# Mutating a helical minibinder against a bacterial PEP-utilising enzyme domain

The surface covered by this binder was mostly helical, a stretch of hydrophobic side chains interspersed with polar groups. It belongs to a bacterial PEP-utilising enzyme mobile domain-containing protein, and the 94-residue minibinder lay across it with two helices.

Target sequence: MKVIAQGYNSFETKKSSEGEVVYLPNPQSVIKLIQSGKLKEHILLVQGGTTTFLSPALTMGAIGVITLSGAPESHLGILSREFQMPCVMTAHLVDSDTRYVTGGDNDAHFGAMISRLQGKRVRLDCSDVEQGKIVELD

Starting binder: DELERRRRRRRLFFRILRRFFKRLIEEVLKLAEENGVDEDEEVKIYLAVSDIMNFLYDPLLKAFRSLESGDDDDDDPIRKIIIIIIISIIFINL

Predicted structure:
Amino acid sequence: MKVIAQGYNSFETKKSSEGEVVYLPNPQSVIKLIQSGKLKEHILLVQGGTTTFLSPALTMGAIGVITLSGAPESHLGILSREFQMPCVMTAHLVDSDTRYVTGGDNDAHFGAMISRLQGKRVRLDCSDVEQGKIVELD
Amino acid sequence: DELERRRRRRRLFFRILRRFFKRLIEEVLKLAEENGVDEDEEVKIYLAVSDIMNFLYDPLLKAFRSLESGDDDDDDPIRKIIIIIIISIIFINL
């Protein structure tokens, strides 16, 4: 097991969530996941902390979220705290120099994150007050 | 203490609202499938419910925090909550 990515911790919790990462680029992907009945088996990966189409998944009991942009004060940060759902925000790969740049071109960063995380079993470690860690499981 | 009782009431209200919306999404998606609604229409329905959730969640959290702190106009926070509940009931009847 190793930490492969890290970001801002939406809130400190001893609760940890594990599952296979699924990238949700659009509302259709969320609908399919909900209809599959496997929502709670996945860690949800979304691009922004203001991904408003994710709210039904959070409402239905999603177990964890990773965002590629956004701050803990954003929509998903606020809801994750209210629902007590682990959430690691604006994550980056620990072995990469690329980071989210506000106002910049982030396509390469997003692509690298999605490619590394999609389909991997991970654990969200939100026990530290500031830093959330994404741990790859075997 | 009174602050902790307000926080408990807020958590209970959101649990009830969350359970209501969970049932709403389940029924809406079930009805769309049963009636052979195409994927584009299913997305529109899904987004409509998502928009109502977002419209309600953020203001309700702000309103409940104002009630807990007591730093708001007395008639504004309660009126906000009532308006939001009324809007959600109207949406359900669509």

All structures and outcomes here were computed, so they are plausible predictions that no experiment has checked. Each variant was built on the best design so far, the incumbent, and compared with it.

1. With F21Q/I25T, predicted binding deteriorated. On the binder's first helix, Gln21 leaned on target Thr59, which Phe21 had only grazed, while Thr25 kept the contacts of Ile25 with target Pro56 and Met60. Binder Arg18 and Tyr57 both lost hydrogen bonds to Thr59. That may explain the decline, though neither mutation can be singled out.

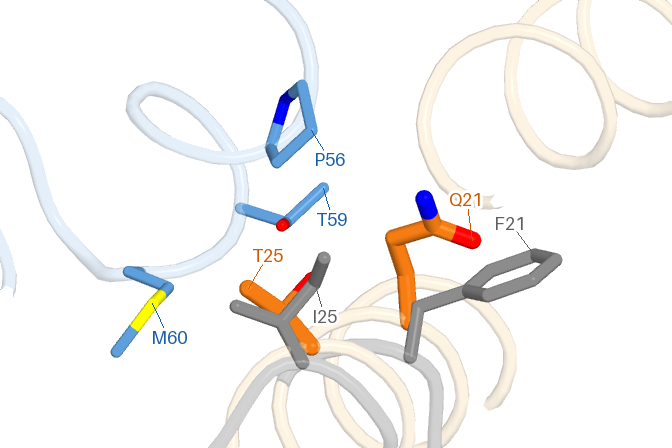
F21Q/I25T beside target Pro56, Thr59 and Met60, with old side chains in gray, new ones in orange and target residues in blue. These views use one predicted model apiece and draw its polar contacts as dashes; some don't hold up in repeat predictions, and the text doesn't count them.

2. Y46T gave a much worse binder in the prediction. Tyr46, on the second helix, had nestled among target Pro27, Val30, Ile31, Phe53 and Pro56 and hydrogen-bonded to the Phe53 backbone. Threonine reached only Ile31 and Pro56, and was probably too small to fill this hydrophobic pocket.

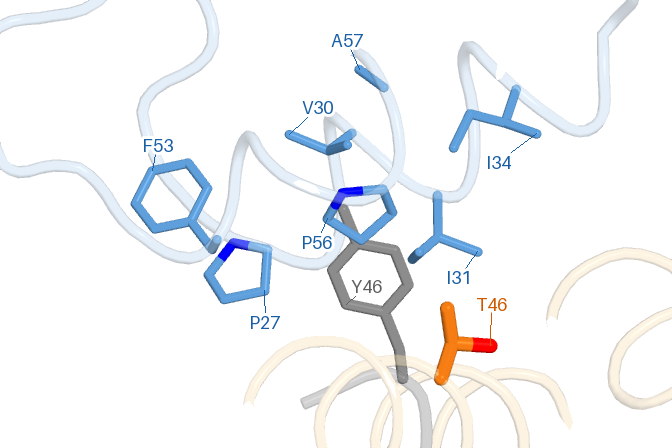
Y46T with target Pro27, Val30, Ile31, Phe53 and Pro56.

3. L29F/Y46L yielded a binder expected to grip far less firmly than the incumbent. Phe29, on the first helix, settled against target Ile31, Ile34 and Gln35, which leucine had only skimmed. Leu46, however, retained just Ile31. Together with Y46T, this suggested that the pocket needed more than a greasy side chain, although Phe29 may have contributed to the loss.

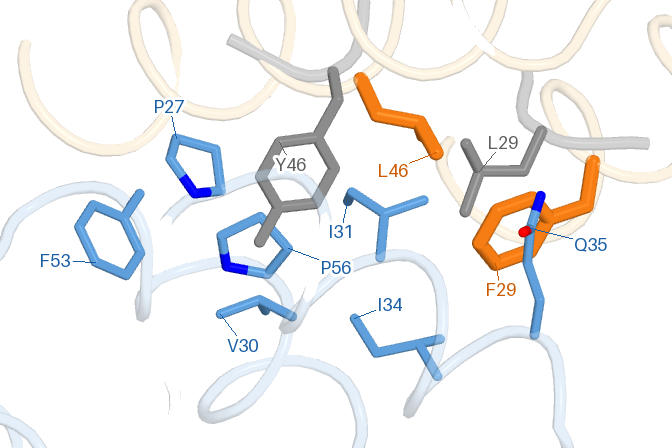
L29F/Y46L with target Pro27, Ile31, Ile34, Gln35 and Phe53.

4. For Y46P, computed binding fell sharply. The binder could not be placed reliably on the target, so there were no new contacts to read. Proline removes the aromatic ring and tends to kink a helix, and either could have been responsible.

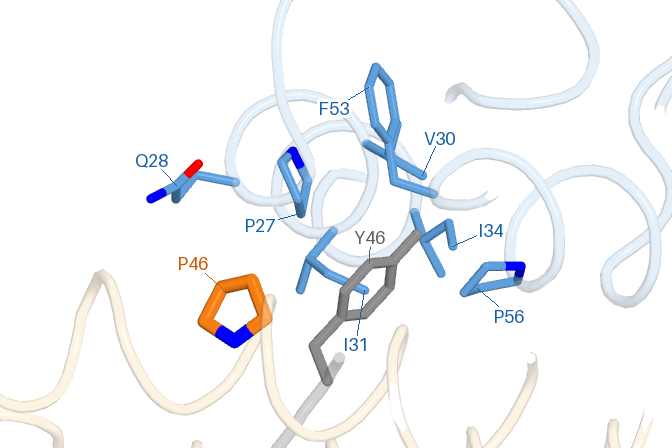
Y46P with target Pro27, Val30, Ile31, Phe53 and Pro56.

5. E26D/V43I brought no real change in predicted binding, and the incumbent stayed. The shorter Asp26 almost lost touch with target Met60, while Ile43 rested against target Gln28 as valine had. Binder Glu39 gained a hydrogen bond to Gln28. Both mutations were conservative, and these positions seemed to tolerate small changes in size.

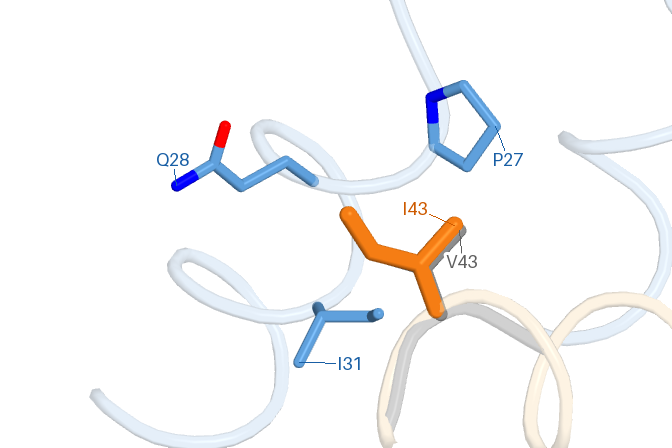
V43I near target Pro27, Gln28 and Ile31.

6. E42I/N54D was predicted to hold the target about as firmly as the incumbent, and was not kept. On the second helix, Ile42 still met target Ile31 but could not make the glutamate's hydrogen bond to Gln35. Asp54 preserved the hydrogen bonds to target Ser55 and His75 while losing Thr52. The lost bonds may have been dispensable, or offset by new contacts from binder Ile25 to Thr59 and Leu29 to Ile34.

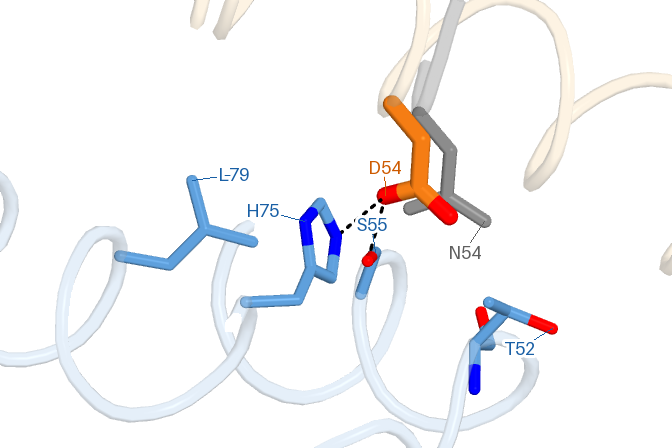
N54D with target Thr52, Ser55, His75 and Leu79.

7. With L61F, modelled binding improved, and this variant became the incumbent. Leu61, on the second helix, had lain against target Ile78 and Glu82. The larger ring reached Leu79 too, and binder Phe14 picked up target Phe83. The added hydrophobic contact apparently outweighed losses elsewhere, including the salt bridge from binder Arg10 to Glu82 and the hydrogen bond from binder Asp58 to His75.

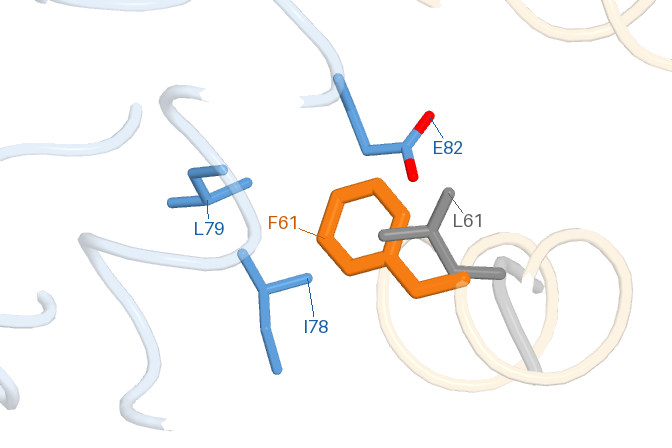
L61F with target Ile78, Leu79 and Glu82.

8. F14N made a worse binder by prediction. Phe14, on the first helix, had covered target Glu82 and Phe83, whereas the small, polar asparagine scarcely reached Glu82. Binder Arg10 regained its salt bridge and Phe61 touched Phe83, but this did not compensate. Position 14 seemed to need nonpolar bulk.

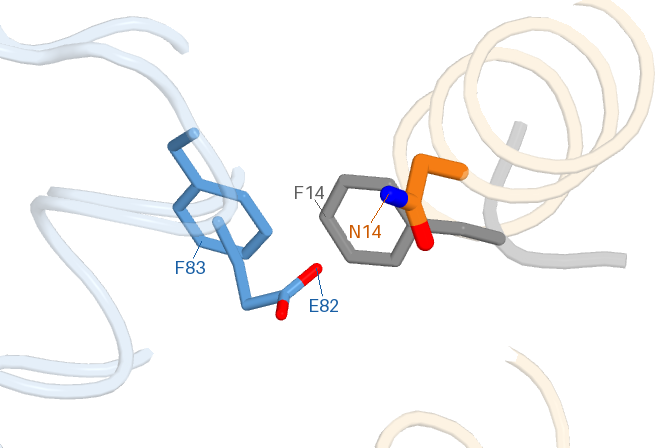
F14N with target Glu82 and Phe83.

9. Y57E/F61Q produced a far weaker predicted grip. Binder Tyr57 had hydrogen-bonded to target Thr59 and leaned on Leu79 and Phe83, and glutamate kept only Leu79. Gln61 formed a hydrogen bond to Glu82 but gave up Ile78 and Leu79. Binder Arg18 also lost its bonds to the target backbone. Polar side chains were probably poor substitutes for rings on this largely hydrophobic patch, though the blame could not be divided between them.

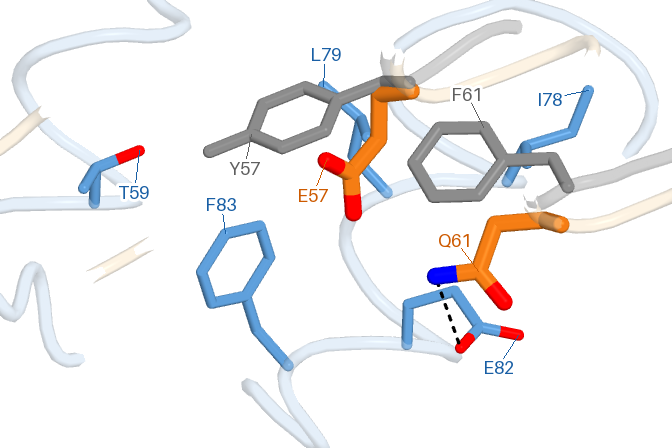
Y57E/F61Q with target Thr59, Ile78, Leu79, Glu82 and Phe83.

10. For V43Y/S50Y, predicted binding deteriorated greatly, and no dependable bound arrangement emerged. On the second helix, Val43 had touched target Pro27 and Gln28, while Ser50 had sat against Pro56 and hydrogen-bonded to the Thr52 backbone. A tyrosine may not fit where serine approached so closely, but Tyr43 could also have been at fault.

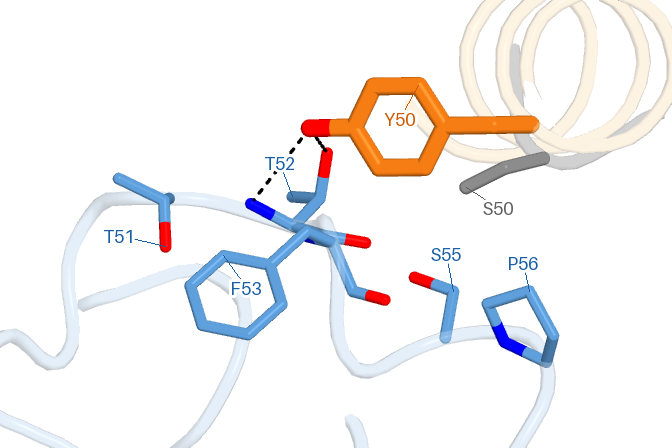
S50Y with target Thr52, Phe53, Ser55 and Pro56.

11. R18L/K22G gave a much poorer binder in the model. Arg18, on the first helix, had hydrogen-bonded to the backbone of target Leu58 and Thr59. Leucine kept the contacts with Thr59 and Phe83 but had no side-chain donors for those bonds. Lys22 had made only glancing contact with Thr59 and Met60, yet glycine may have added to the damage by loosening the helix.

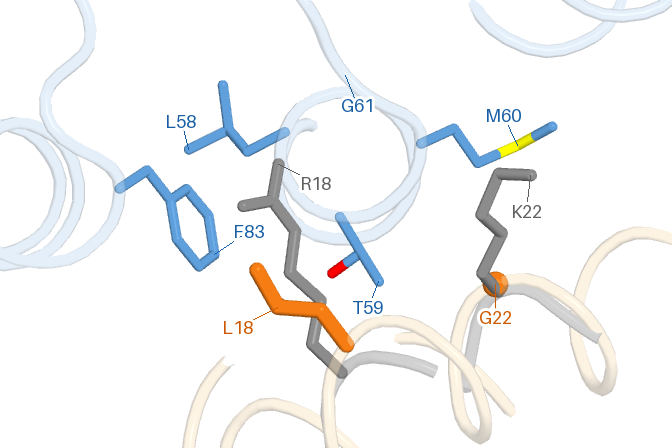
R18L/K22G with target Leu58, Thr59, Met60 and Phe83.

12. Y46R/L47T was expected to grip much less firmly, and the model left its position on the target uncertain. The pair replaced the binder's pocket-filling ring with a charged side chain and shortened the neighbouring leucine, which had touched target Pro27. A charge in that hydrophobic pocket was the likelier problem, though this remains an inference.

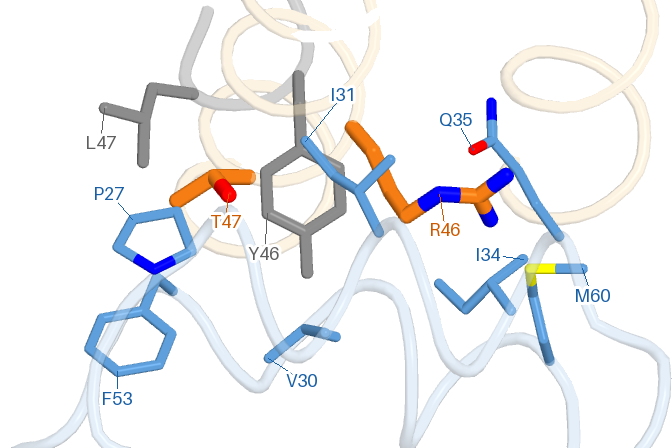
Y46R/L47T laid onto the earlier design's pose, with target Pro27, Val30, Ile31 and Phe53.

13. With F14I/I25T, predicted binding improved, and both mutations joined L61F in the new incumbent. Ile14 kept the contacts with target Glu82 and Phe83 that asparagine had largely lost, so a ring was apparently unnecessary here. Thr25 held Met60 but released Pro56. Binder Phe61 gained Phe83, while binder Arg65 came close to the like-charged target Arg81. These contacts did not clearly explain the gain, and neither mutation was tested alone.

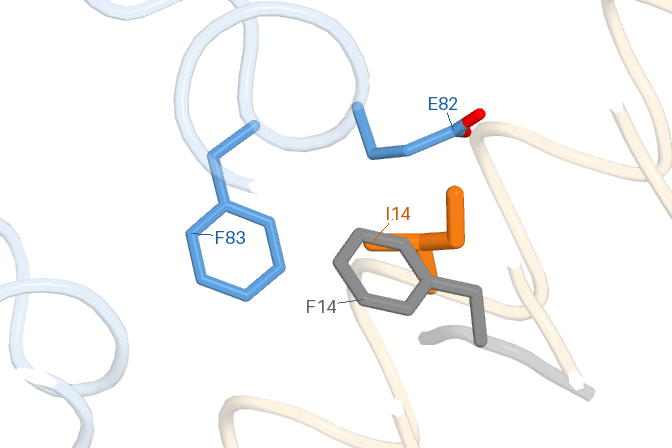
F14I with target Glu82 and Phe83.

14. Y46F left computed binding essentially unchanged and was not adopted. Phenylalanine lost target Phe53, hydrogen bond included, but retained Pro27, Val30, Ile31 and Pro56 and added Ile34. Set against the other mutations at this position, it suggested that the ring mattered much more than the hydroxyl.

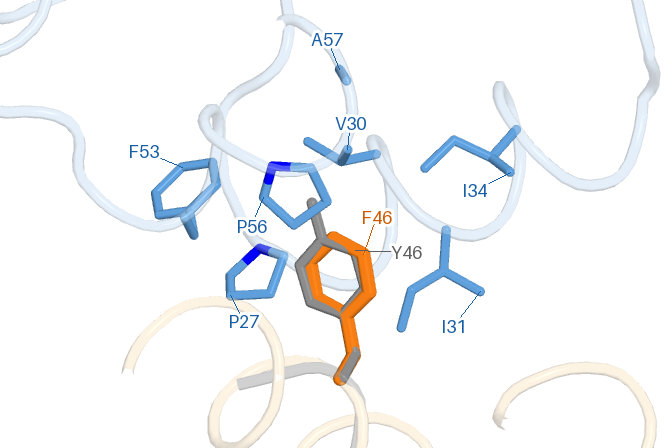
Y46F with target Pro27, Val30, Ile31, Ile34, Phe53 and Pro56.

15. R10K yielded about the same predicted grip, so arginine stayed. Lysine, near the start of the first helix, formed the same salt bridge to target Glu82. Either positive side chain appeared to serve.

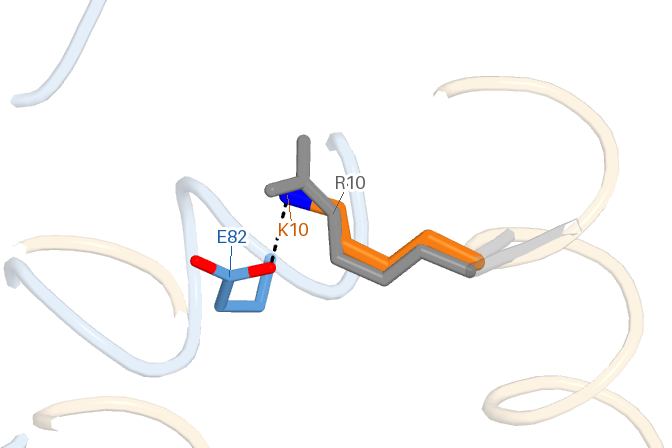
R10K with target Glu82.

16. For R18K/F21Q, modelled binding dropped steeply. Lys18 touched target Phe83 but made neither of arginine's backbone hydrogen bonds, suggesting that charge alone could not replace the branched guanidinium group. Gln21 again leaned on target Thr59, and binder Tyr57 again lost its hydrogen bond there, as in variant 1. Both mutations may therefore have done harm.

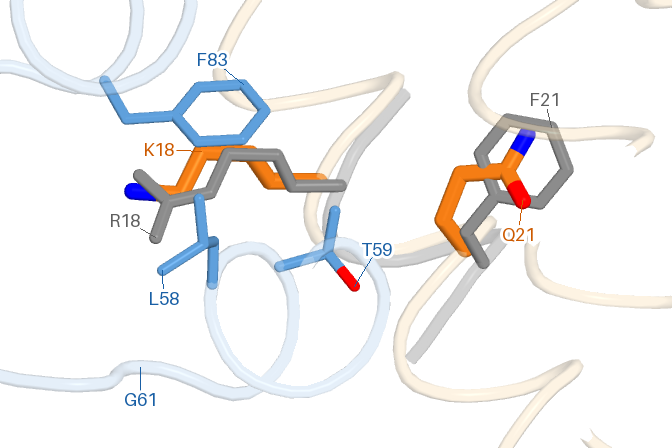
R18K/F21Q with target Leu58, Thr59, Gly61 and Phe83.

The best design overall was variant 13, carrying F14I/I25T/L61F. It was predicted to bind better than the starting design, with a confidently modelled interface.

Final binder: DELERRRRRRRLFIRILRRFFKRLTEEVLKLAEENGVDEDEEVKIYLAVSDIMNFLYDPLFKAFRSLESGDDDDDDPIRKIIIIIIISIIFINL

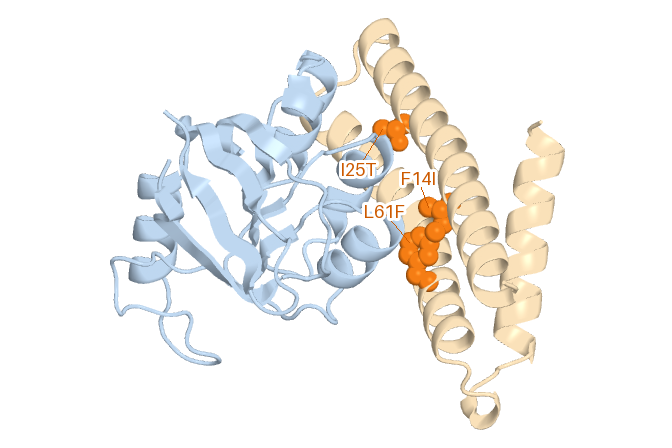
The final complex, with the target in pale blue, the binder in pale orange and the side chains that differ from the start as orange spheres.

For this target, the predictions favor an aromatic ring, tyrosine or phenylalanine, at binder position 46, filling the pocket around target Pro27, Val30, Ile31 and Pro56. They also favor hydrophobic cover for the patch around target Ile78, Leu79 and Phe83, with phenylalanine at 61, a sizeable nonpolar residue at 14 and probably tyrosine at 57. Paired mutations point, less conclusively, to keeping arginine at 18 to bond with the backbone of target Leu58 and Thr59, and a small residue at 50.

Position 10 accepted either lysine or arginine, and the modest changes tried at 26, 42, 43 and 54 were tolerated in pairs. The predictions argue against non-aromatic residues at 46 and a small polar one at 14. They also caution against polar replacements for the rings at 21, 57 and 61, tyrosines at 43 and 50, and glycine at 22, though these were seen only in combination with other mutations.